# Reading a Nanobody Interface on the Antitoxin RelB

Let's begin with a phenylalanine. It sits on a helix of our target, the addiction module antitoxin RelB from the Parcubacteria group, with a strand on one side and another helix on the other. We follow a nanobody against this site, one variant at a time. Every structure and every effect on binding here is a computer prediction, with nothing measured.

Our target: MEKCKITYHPKVFKIDIPRLKYLAKKILPIIYKKLSFYPETYGLPLRSPLKGYWKLRIGDYRIIYKIVDNEIRIQVIGHRREVYEIVKRRLGLI

Our starting nanobody: QVQLQESGGGLVQPGGSLRLSCSASGSTSNIYEIGWYRQALGKQRELVANILGVDITQYIDSVKGRFTISRDNAKNMVYLQMNSLKPEDTAVYFCNARVRPGDDPFYTIDYWGQGTQVTVSS

The predicted pose of the binder on its target:
Amino acid sequence: MEKCKITYHPKVFKIDIPRLKYLAKKILPIIYKKLSFYPETYGLPLRSPLKGYWKLRIGDYRIIYKIVDNEIRIQVIGHRREVYEIVKRRLGLI
Amino acid sequence: QVQLQESGGGLVQPGGSLRLSCSASGSTSNIYEIGWYRQALGKQRELVANILGVDITQYIDSVKGRFTISRDNAKNMVYLQMNSLKPEDTAVYFCNARVRPGDDPFYTIDYWGQGTQVTVSS
């Protein structure tokens, strides 16, 4: 098993984490634990228009990420009701 | 360029405490993650605790409630207070800083200190 580097989009720090408030302390360690070693085991691949991206489910929240070699690039952390609109907008798809 | 220097490691009995310090110098303005990793003999380096962005702290499960990461921005120092130490905490502890030097949201550079040994034994 090879350890993956986790990198966060700057807007995750500027927007997503502040919106999570106290939940960030619960969610961030789970992201590290699950995605550092098992990004394809715990996540599910997404389809068009987000083909090439993955999601991790933590309760009502979703983490959208891309796997590039041994790097896990976190695009968005958000509630299931809004996360897909946020990621499409952040990626310039809408 | 960022230079990191750790101190505060040592030998301690189970149940004891240590405080690790990390001094950051150089071009510190672009650091967006700073914290502590550890590497036990024969194992991969693992996160212990870090500070993400402005003030979001995270800890791995095995150290929650026992370790506290803190930061003094005026002195460019990061600390790891380690209480209730266990033999399983024996490792070399490394300070890490991650910078984003340019506009690419996912191009980052990791800087590491030399490491400080923590040994917990009877």

Numbering is sequential along each chain, without an antibody scheme. That phenylalanine is the target's Phe13, touched by binder Tyr32 and Leu52. The nanobody's CDR3 lies along the target's Lys5 to Pro10, while CDR2 and the framework reach Leu28 to Lys33. Each variant is built on, and compared with, the best design so far, which we call the template.

## 1. Ile56Leu

With Ile56Leu in CDR2, predicted binding is about unchanged. Isoleucine rests on the target's Ile17, and leucine also reaches Lys25 and Leu28. But binder Leu52 and Gln58 both let go of Leu28, and Gln58 leaves Pro29, so the gains and losses may cancel. We keep the template.

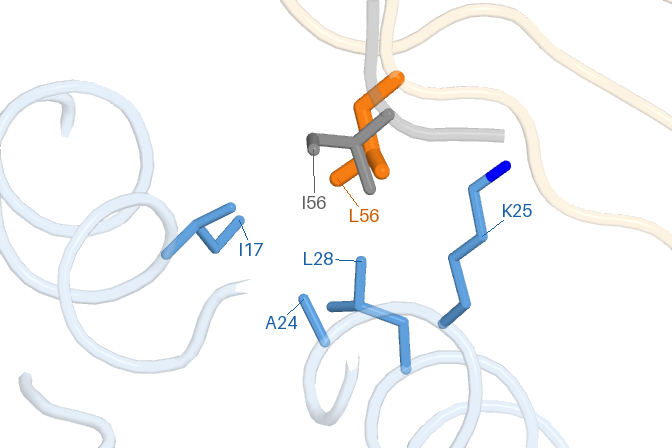
Ile56Leu beside target Ile17, Ala24, Lys25 and Leu28, with the old side chain in gray, the new in orange and the target in blue. Throughout, dashed lines are the polar contacts of just the one model drawn; the description keeps to bonds found in a majority of the models.

## 2. Ile56Val and Pro105Ile

Pairing Ile56Val with Pro105Ile is expected to hurt. Valine still meets the target's Ile17. In CDR3, proline lies against target His9 and Pro10, whereas isoleucine keeps only Pro10. Binder Phe106 also slips off Ile74, and binder Arg45 loses a backbone hydrogen bond to Lys3. Proline's ring may hold the loop in shape, though either substitution could be responsible.

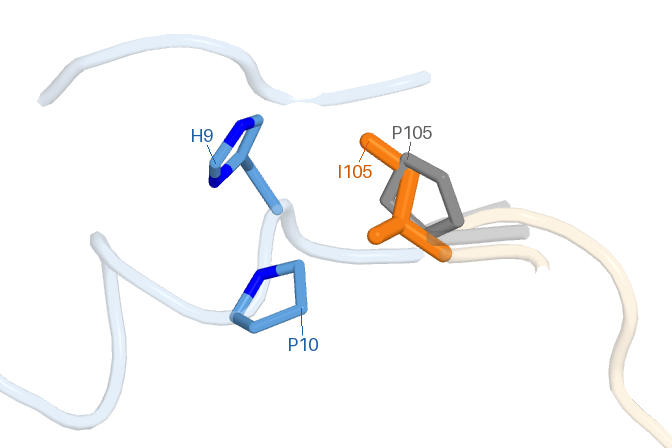
Pro105Ile with the target's His9 and Pro10.

## 3. Glu33Met and Arg98Gln

The variant carrying Glu33Met and Arg98Gln underperforms in silico. In CDR1, methionine settles against the target's Tyr8 and Phe13, which glutamate only grazes. In CDR3, however, the shorter glutamine gives up arginine's packing on target Lys5 and its hydrogen bond to the Ile6 backbone. Losing that hold on the strand plausibly outweighs the new nonpolar contact.

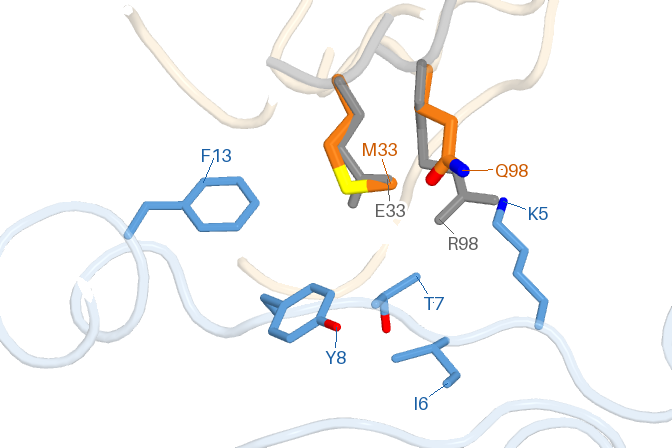
Glu33Met and Arg98Gln among target Lys5, Ile6, Thr7, Tyr8 and Phe13.

## 4. Tyr59Met

Tyr59Met makes no appreciable difference in silico. Both side chains at this CDR2 position merely brush the target's Pro29, so there is little to lose or gain. The template stands.

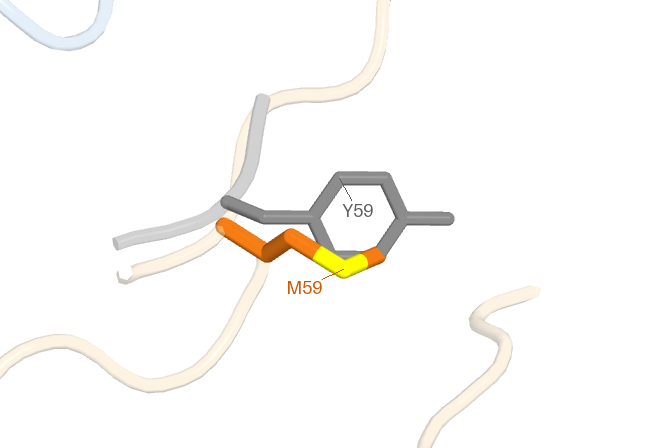
Tyr59Met, with no target residue near enough to draw.

## 5. Gly53Ser

Now take Gly53Ser, which is expected to bind about as well as the template. Serine gives CDR2 a contact with the target's Phe13, which glycine hardly reaches. Meanwhile binder Tyr32 comes off that same ring, and Gln58 leaves target Leu28 and Pro29. This looks like another trade, and we don't carry it forward.

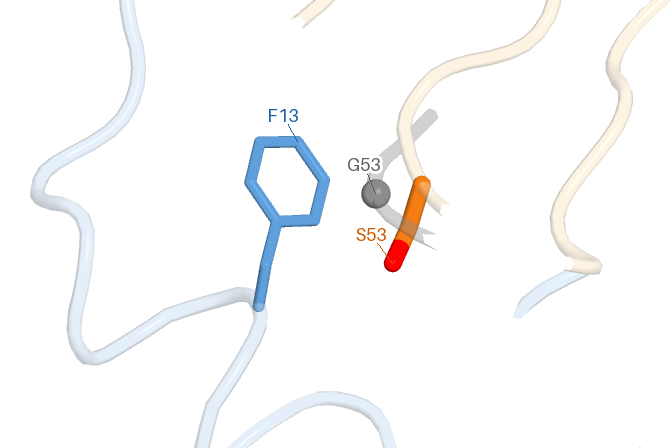
Gly53Ser next to the target's Phe13.

## 6. Leu52Val and Phe106Tyr

Put Leu52Val together with Phe106Tyr, and we expect a much weaker binder. In the template, Leu52 spans the target's Phe13 and Leu28, while Phe106 covers Thr7 to His9 and Arg73 to Gln75. Shortening one and adding a hydroxyl to the other could disturb both patches. The variant has no reliable modelled position on the target, so we cannot check.

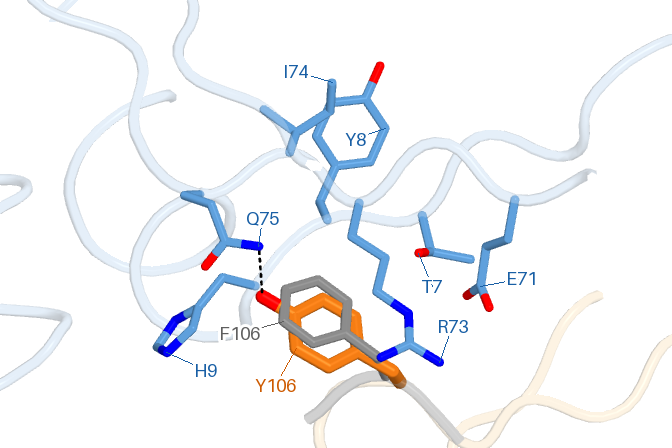
Phe106Tyr with target Thr7, Tyr8, His9, Glu71, Arg73, Ile74 and Gln75.

## 7. Pro105Ile and Phe106Tyr

Combining Pro105Ile and Phe106Tyr gives what is expected to be a weaker binder. Isoleucine retains the target's His9 and Pro10 this time. Tyrosine hydrogen-bonds to target Gln75, but of phenylalanine's broad packing only Arg73 remains. The salt bridge from binder Asp61 to target Lys33 goes too. Perhaps satisfying the hydroxyl pulls the ring out of place, although the neighboring substitution clouds that inference.

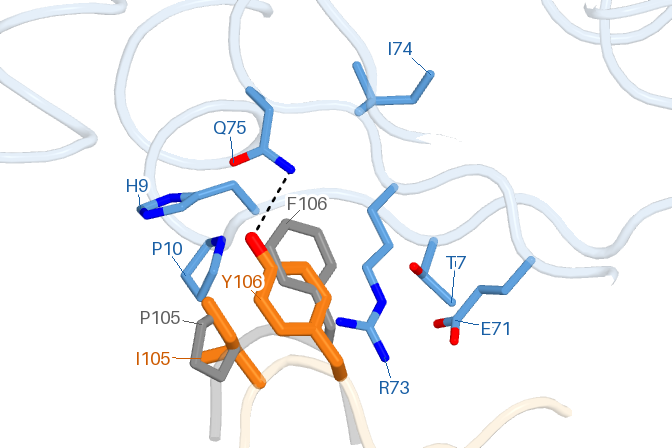
Pro105Ile and Phe106Tyr near target Thr7, His9, Pro10, Glu71, Arg73, Ile74 and Gln75.

## 8. Pro105Asp and Asp110Leu

Pro105Asp with Asp110Leu, both in CDR3, is expected to hurt badly. No trustworthy complex emerges, so we reason from the template. Aspartate puts a charge where proline lies on the target's His9 and Pro10, and leucine cannot make Asp110's salt bridge to target Lys5. Either could be costly.

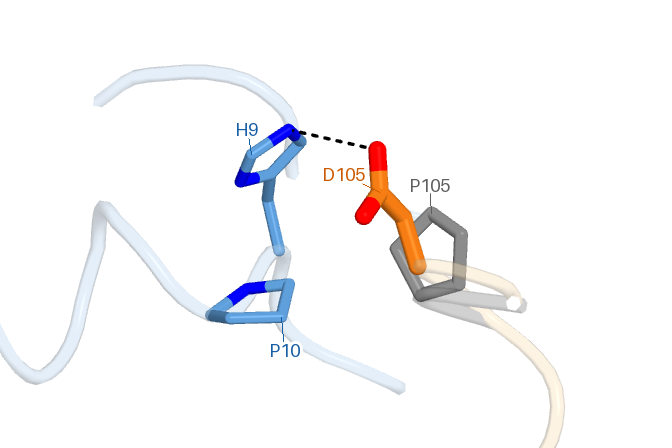
Pro105Asp beside the target's His9 and Pro10.

## 9. Glu33Leu and Tyr59Ile

Next come Glu33Leu and Tyr59Ile, which together underperform by a wide margin in silico. The original residues only skim the target, and neither replacement makes a lasting contact. Binder Leu52 exchanges target Leu28 for Tyr8, and Arg45 loses its backbone bond to Lys3. These modest shifts don't explain so large a drop.

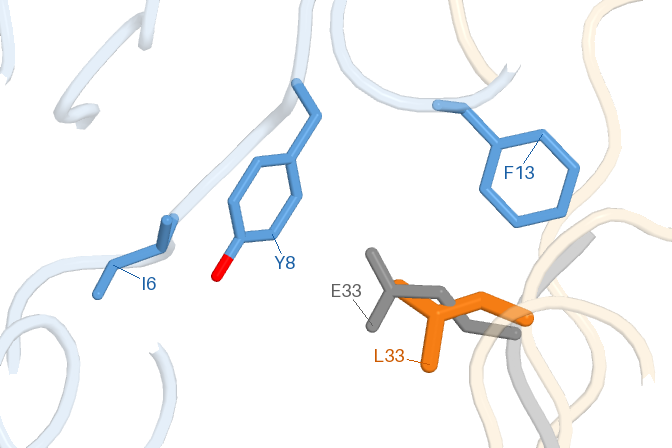
Glu33Leu near target Ile6, Tyr8 and Phe13.

## 10. Gln58Asn

Gln58Asn, in CDR2, is expected to help. Asparagine is one methylene shorter, and it keeps the target's Leu28 while releasing Pro29. Around it, binder Gln44 and Lys64 gain hydrogen bonds to the backbone of target Lys3 and Lys25 respectively, and binder Asn50 gains one to target Tyr32. In exchange, binder Leu47 loses its backbone bond to that tyrosine, Ile60 loses its packing there, and the Asp61 salt bridge opens.

The shorter amide may let this face of the nanobody seat differently. This variant becomes the template.

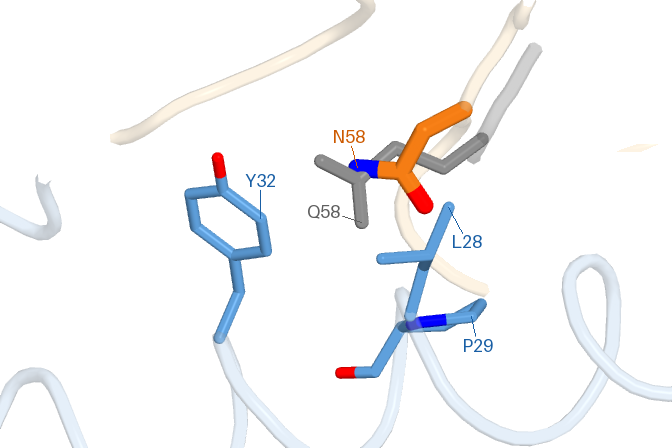
Gln58Asn with target Leu28, Pro29 and Tyr32.

## 11. Tyr32Phe and Phe106Trp

With Tyr32Phe and Phe106Trp, the nanobody outperforms the template in silico. Binder position 32, in CDR1, sheds its hydroxyl and stays on the target's Phe13. Tryptophan covers the same target residues as phenylalanine, apart from Ile74. Binder Arg98 and Arg100 pick up hydrogen bonds to Thr7 and the Tyr8 backbone respectively, while Thr108 loses its bond to Lys5.

The wider indole ring may suit this strand surface, but we cannot divide the credit. Both substitutions enter the template.

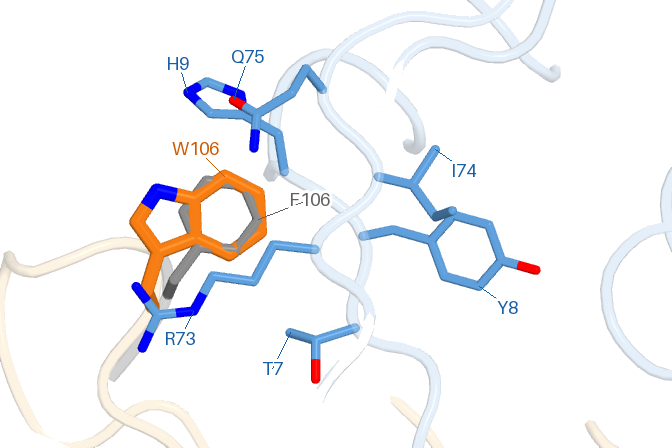
Phe106Trp against target Thr7, Tyr8, His9, Arg73, Ile74 and Gln75.

## 12. Arg100Tyr and Pro101Val

Adding Arg100Tyr and Pro101Val in CDR3 yields what we expect to be a stronger binder. Tyrosine preserves arginine's hydrogen bond to the target's Tyr8 backbone and its packing on Pro10, and also reaches Phe13. An uncharged ring plausibly suits those nonpolar neighbors. Position 101 has no persistent contact before or after, though replacing proline could reshape the loop.

Elsewhere, binder Asp55 gains a salt bridge to target Lys25 and Ile56 meets Ala24, while Leu52 leaves Phe13 and Asn50 loses its hydrogen bond. We carry both substitutions forward.

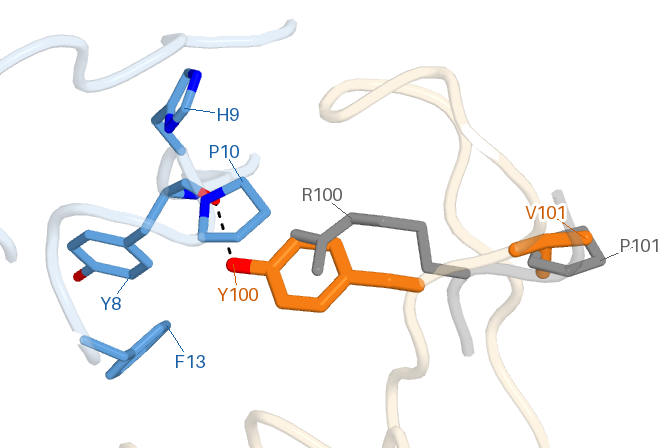
Arg100Tyr and Pro101Val with target Tyr8, His9, Pro10 and Phe13.

## 13. Trp106Ser

Trp106Ser is expected to be a far weaker binder. Tryptophan lies across the target's Thr7, Tyr8, His9, Arg73 and Gln75, and with serine there is no credible bound arrangement. Because this substitution comes alone, we can assign the effect to position 106. Serine is presumably much too small to cover the patch.

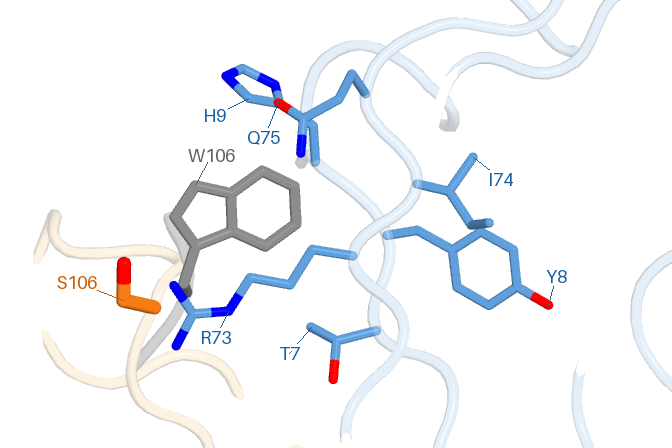
Trp106Ser, laid onto the template's pose, with target Thr7, Tyr8, His9, Arg73, Ile74 and Gln75.

## 14. Trp106Gln and Thr108Ile

Trp106Gln alongside Thr108Ile underperforms severely in silico. Again the complex cannot be modelled with confidence. Glutamine is longer than serine, but it is flexible and lacks a broad aromatic face. Since binder Thr108 only grazes the target's Thr7, the missing ring is the likelier cause, though isoleucine may contribute.

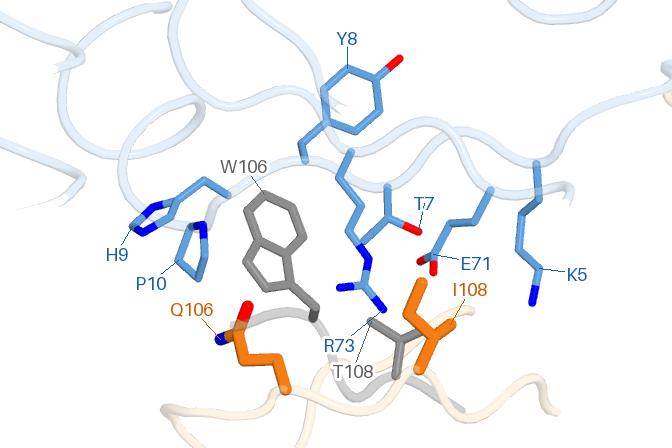
Trp106Gln and Thr108Ile, laid onto the template's pose, near target Lys5, Thr7 to Pro10, Glu71 and Arg73.

## 15. Leu52Pro and Gly53His

Back in CDR2, Leu52Pro plus Gly53His is expected to hurt. Proline keeps the target's Leu28 but swaps leucine's Tyr8 contact for target Tyr32. Histidine does far more than glycine, hydrogen-bonding to the Phe13 backbone and resting on Phe13, Ile17 and Pro18.

Yet binder Asp55 loses its salt bridge, Ile56 leaves Ile17, and Leu47 leaves target Tyr32. A rigid proline and a bulky neighbor may distort the loop, costing more than the new contacts repay.

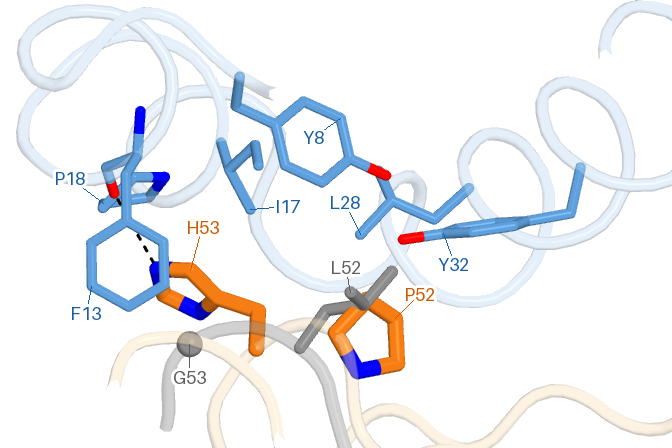
Leu52Pro and Gly53His among target Tyr8, Phe13, Ile17, Pro18, Leu28 and Tyr32.

## 16. Thr57Leu

Thr57Leu is expected neither to help nor to hurt. Like threonine, leucine at this CDR2 position scarcely meets the target's Pro29, so its extra nonpolar surface seems to go unused. We keep threonine.

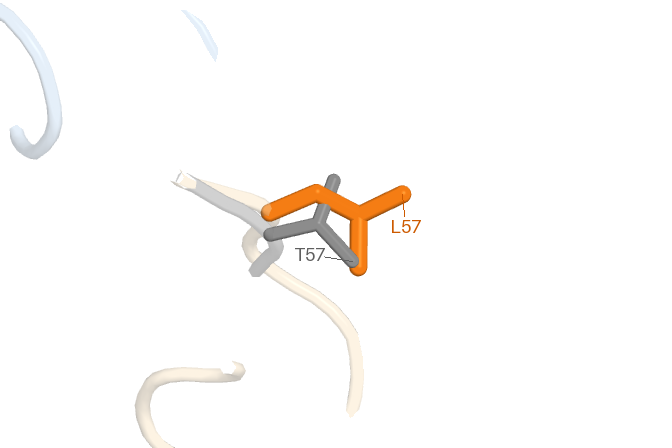
Thr57Leu, with no target residue within drawing range.

## 17. Asp55Gln and Arg98Met

For Asp55Gln with Arg98Met, the expectation is a much weaker binder. We get no dependable complex, but the template shows what is at stake. Glutamine lacks the charge for Asp55's salt bridge to the target's Lys25. Methionine removes arginine's positive charge near target Lys5, but cannot replace its hydrogen bonds to Thr7 and the Ile6 backbone. Those polar links probably matter more than the repulsion.

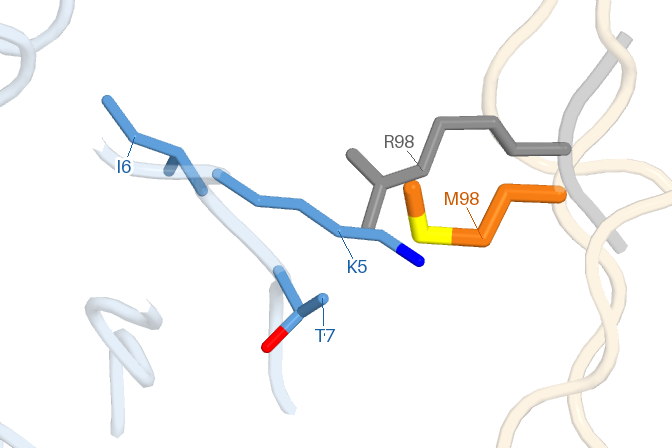
Arg98Met beside target Lys5, Ile6 and Thr7.

## What this target asks of a binder

The best design is variant 12, which carries Tyr32Phe, Gln58Asn, Arg100Tyr, Pro101Val and Phe106Trp. It far outperforms the starting nanobody in silico, with a confidently modelled interface.

Its sequence: QVQLQESGGGLVQPGGSLRLSCSASGSTSNIFEIGWYRQALGKQRELVANILGVDITNYIDSVKGRFTISRDNAKNMVYLQMNSLKPEDTAVYFCNARVYVGDDPWYTIDYWGQGTQVTVSS

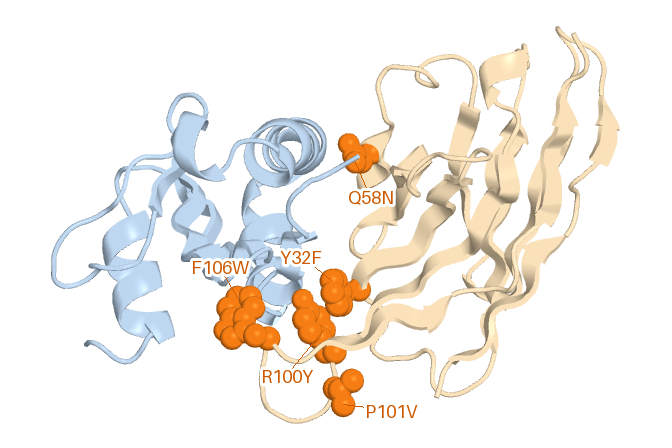
The whole complex, with the target in pale blue, the binder in pale orange and the side chains that differ from the start as orange spheres.

Above all, the predictions favor a large aromatic side chain at binder position 106, tryptophan or phenylalanine, over the target's strands. Around target Phe13, they favor the rings of binder Phe32 and Tyr100. Along the helices, they favor nonpolar Leu52 and Ile56, with leucine tolerated at 56, and a short asparagine at 58.

They also favor keeping Pro105 against target His9 and Pro10, Arg98 for its hydrogen bonds to the strand, and aspartates at 55 and 110 opposite target Lys25 and Lys5. These preferences come from paired substitutions and are less certain. Binder Asp61 faces target Lys33 in the final model too, but is never varied.

What the predictions disfavor is a small or flexible polar residue at 106, probably tyrosine there as well, and proline with histidine at 52 and 53. They offer no reward for the nonpolar substitutions tried at the peripheral positions 33, 57 and 59. And they favor judging each new contact together with whatever it displaces.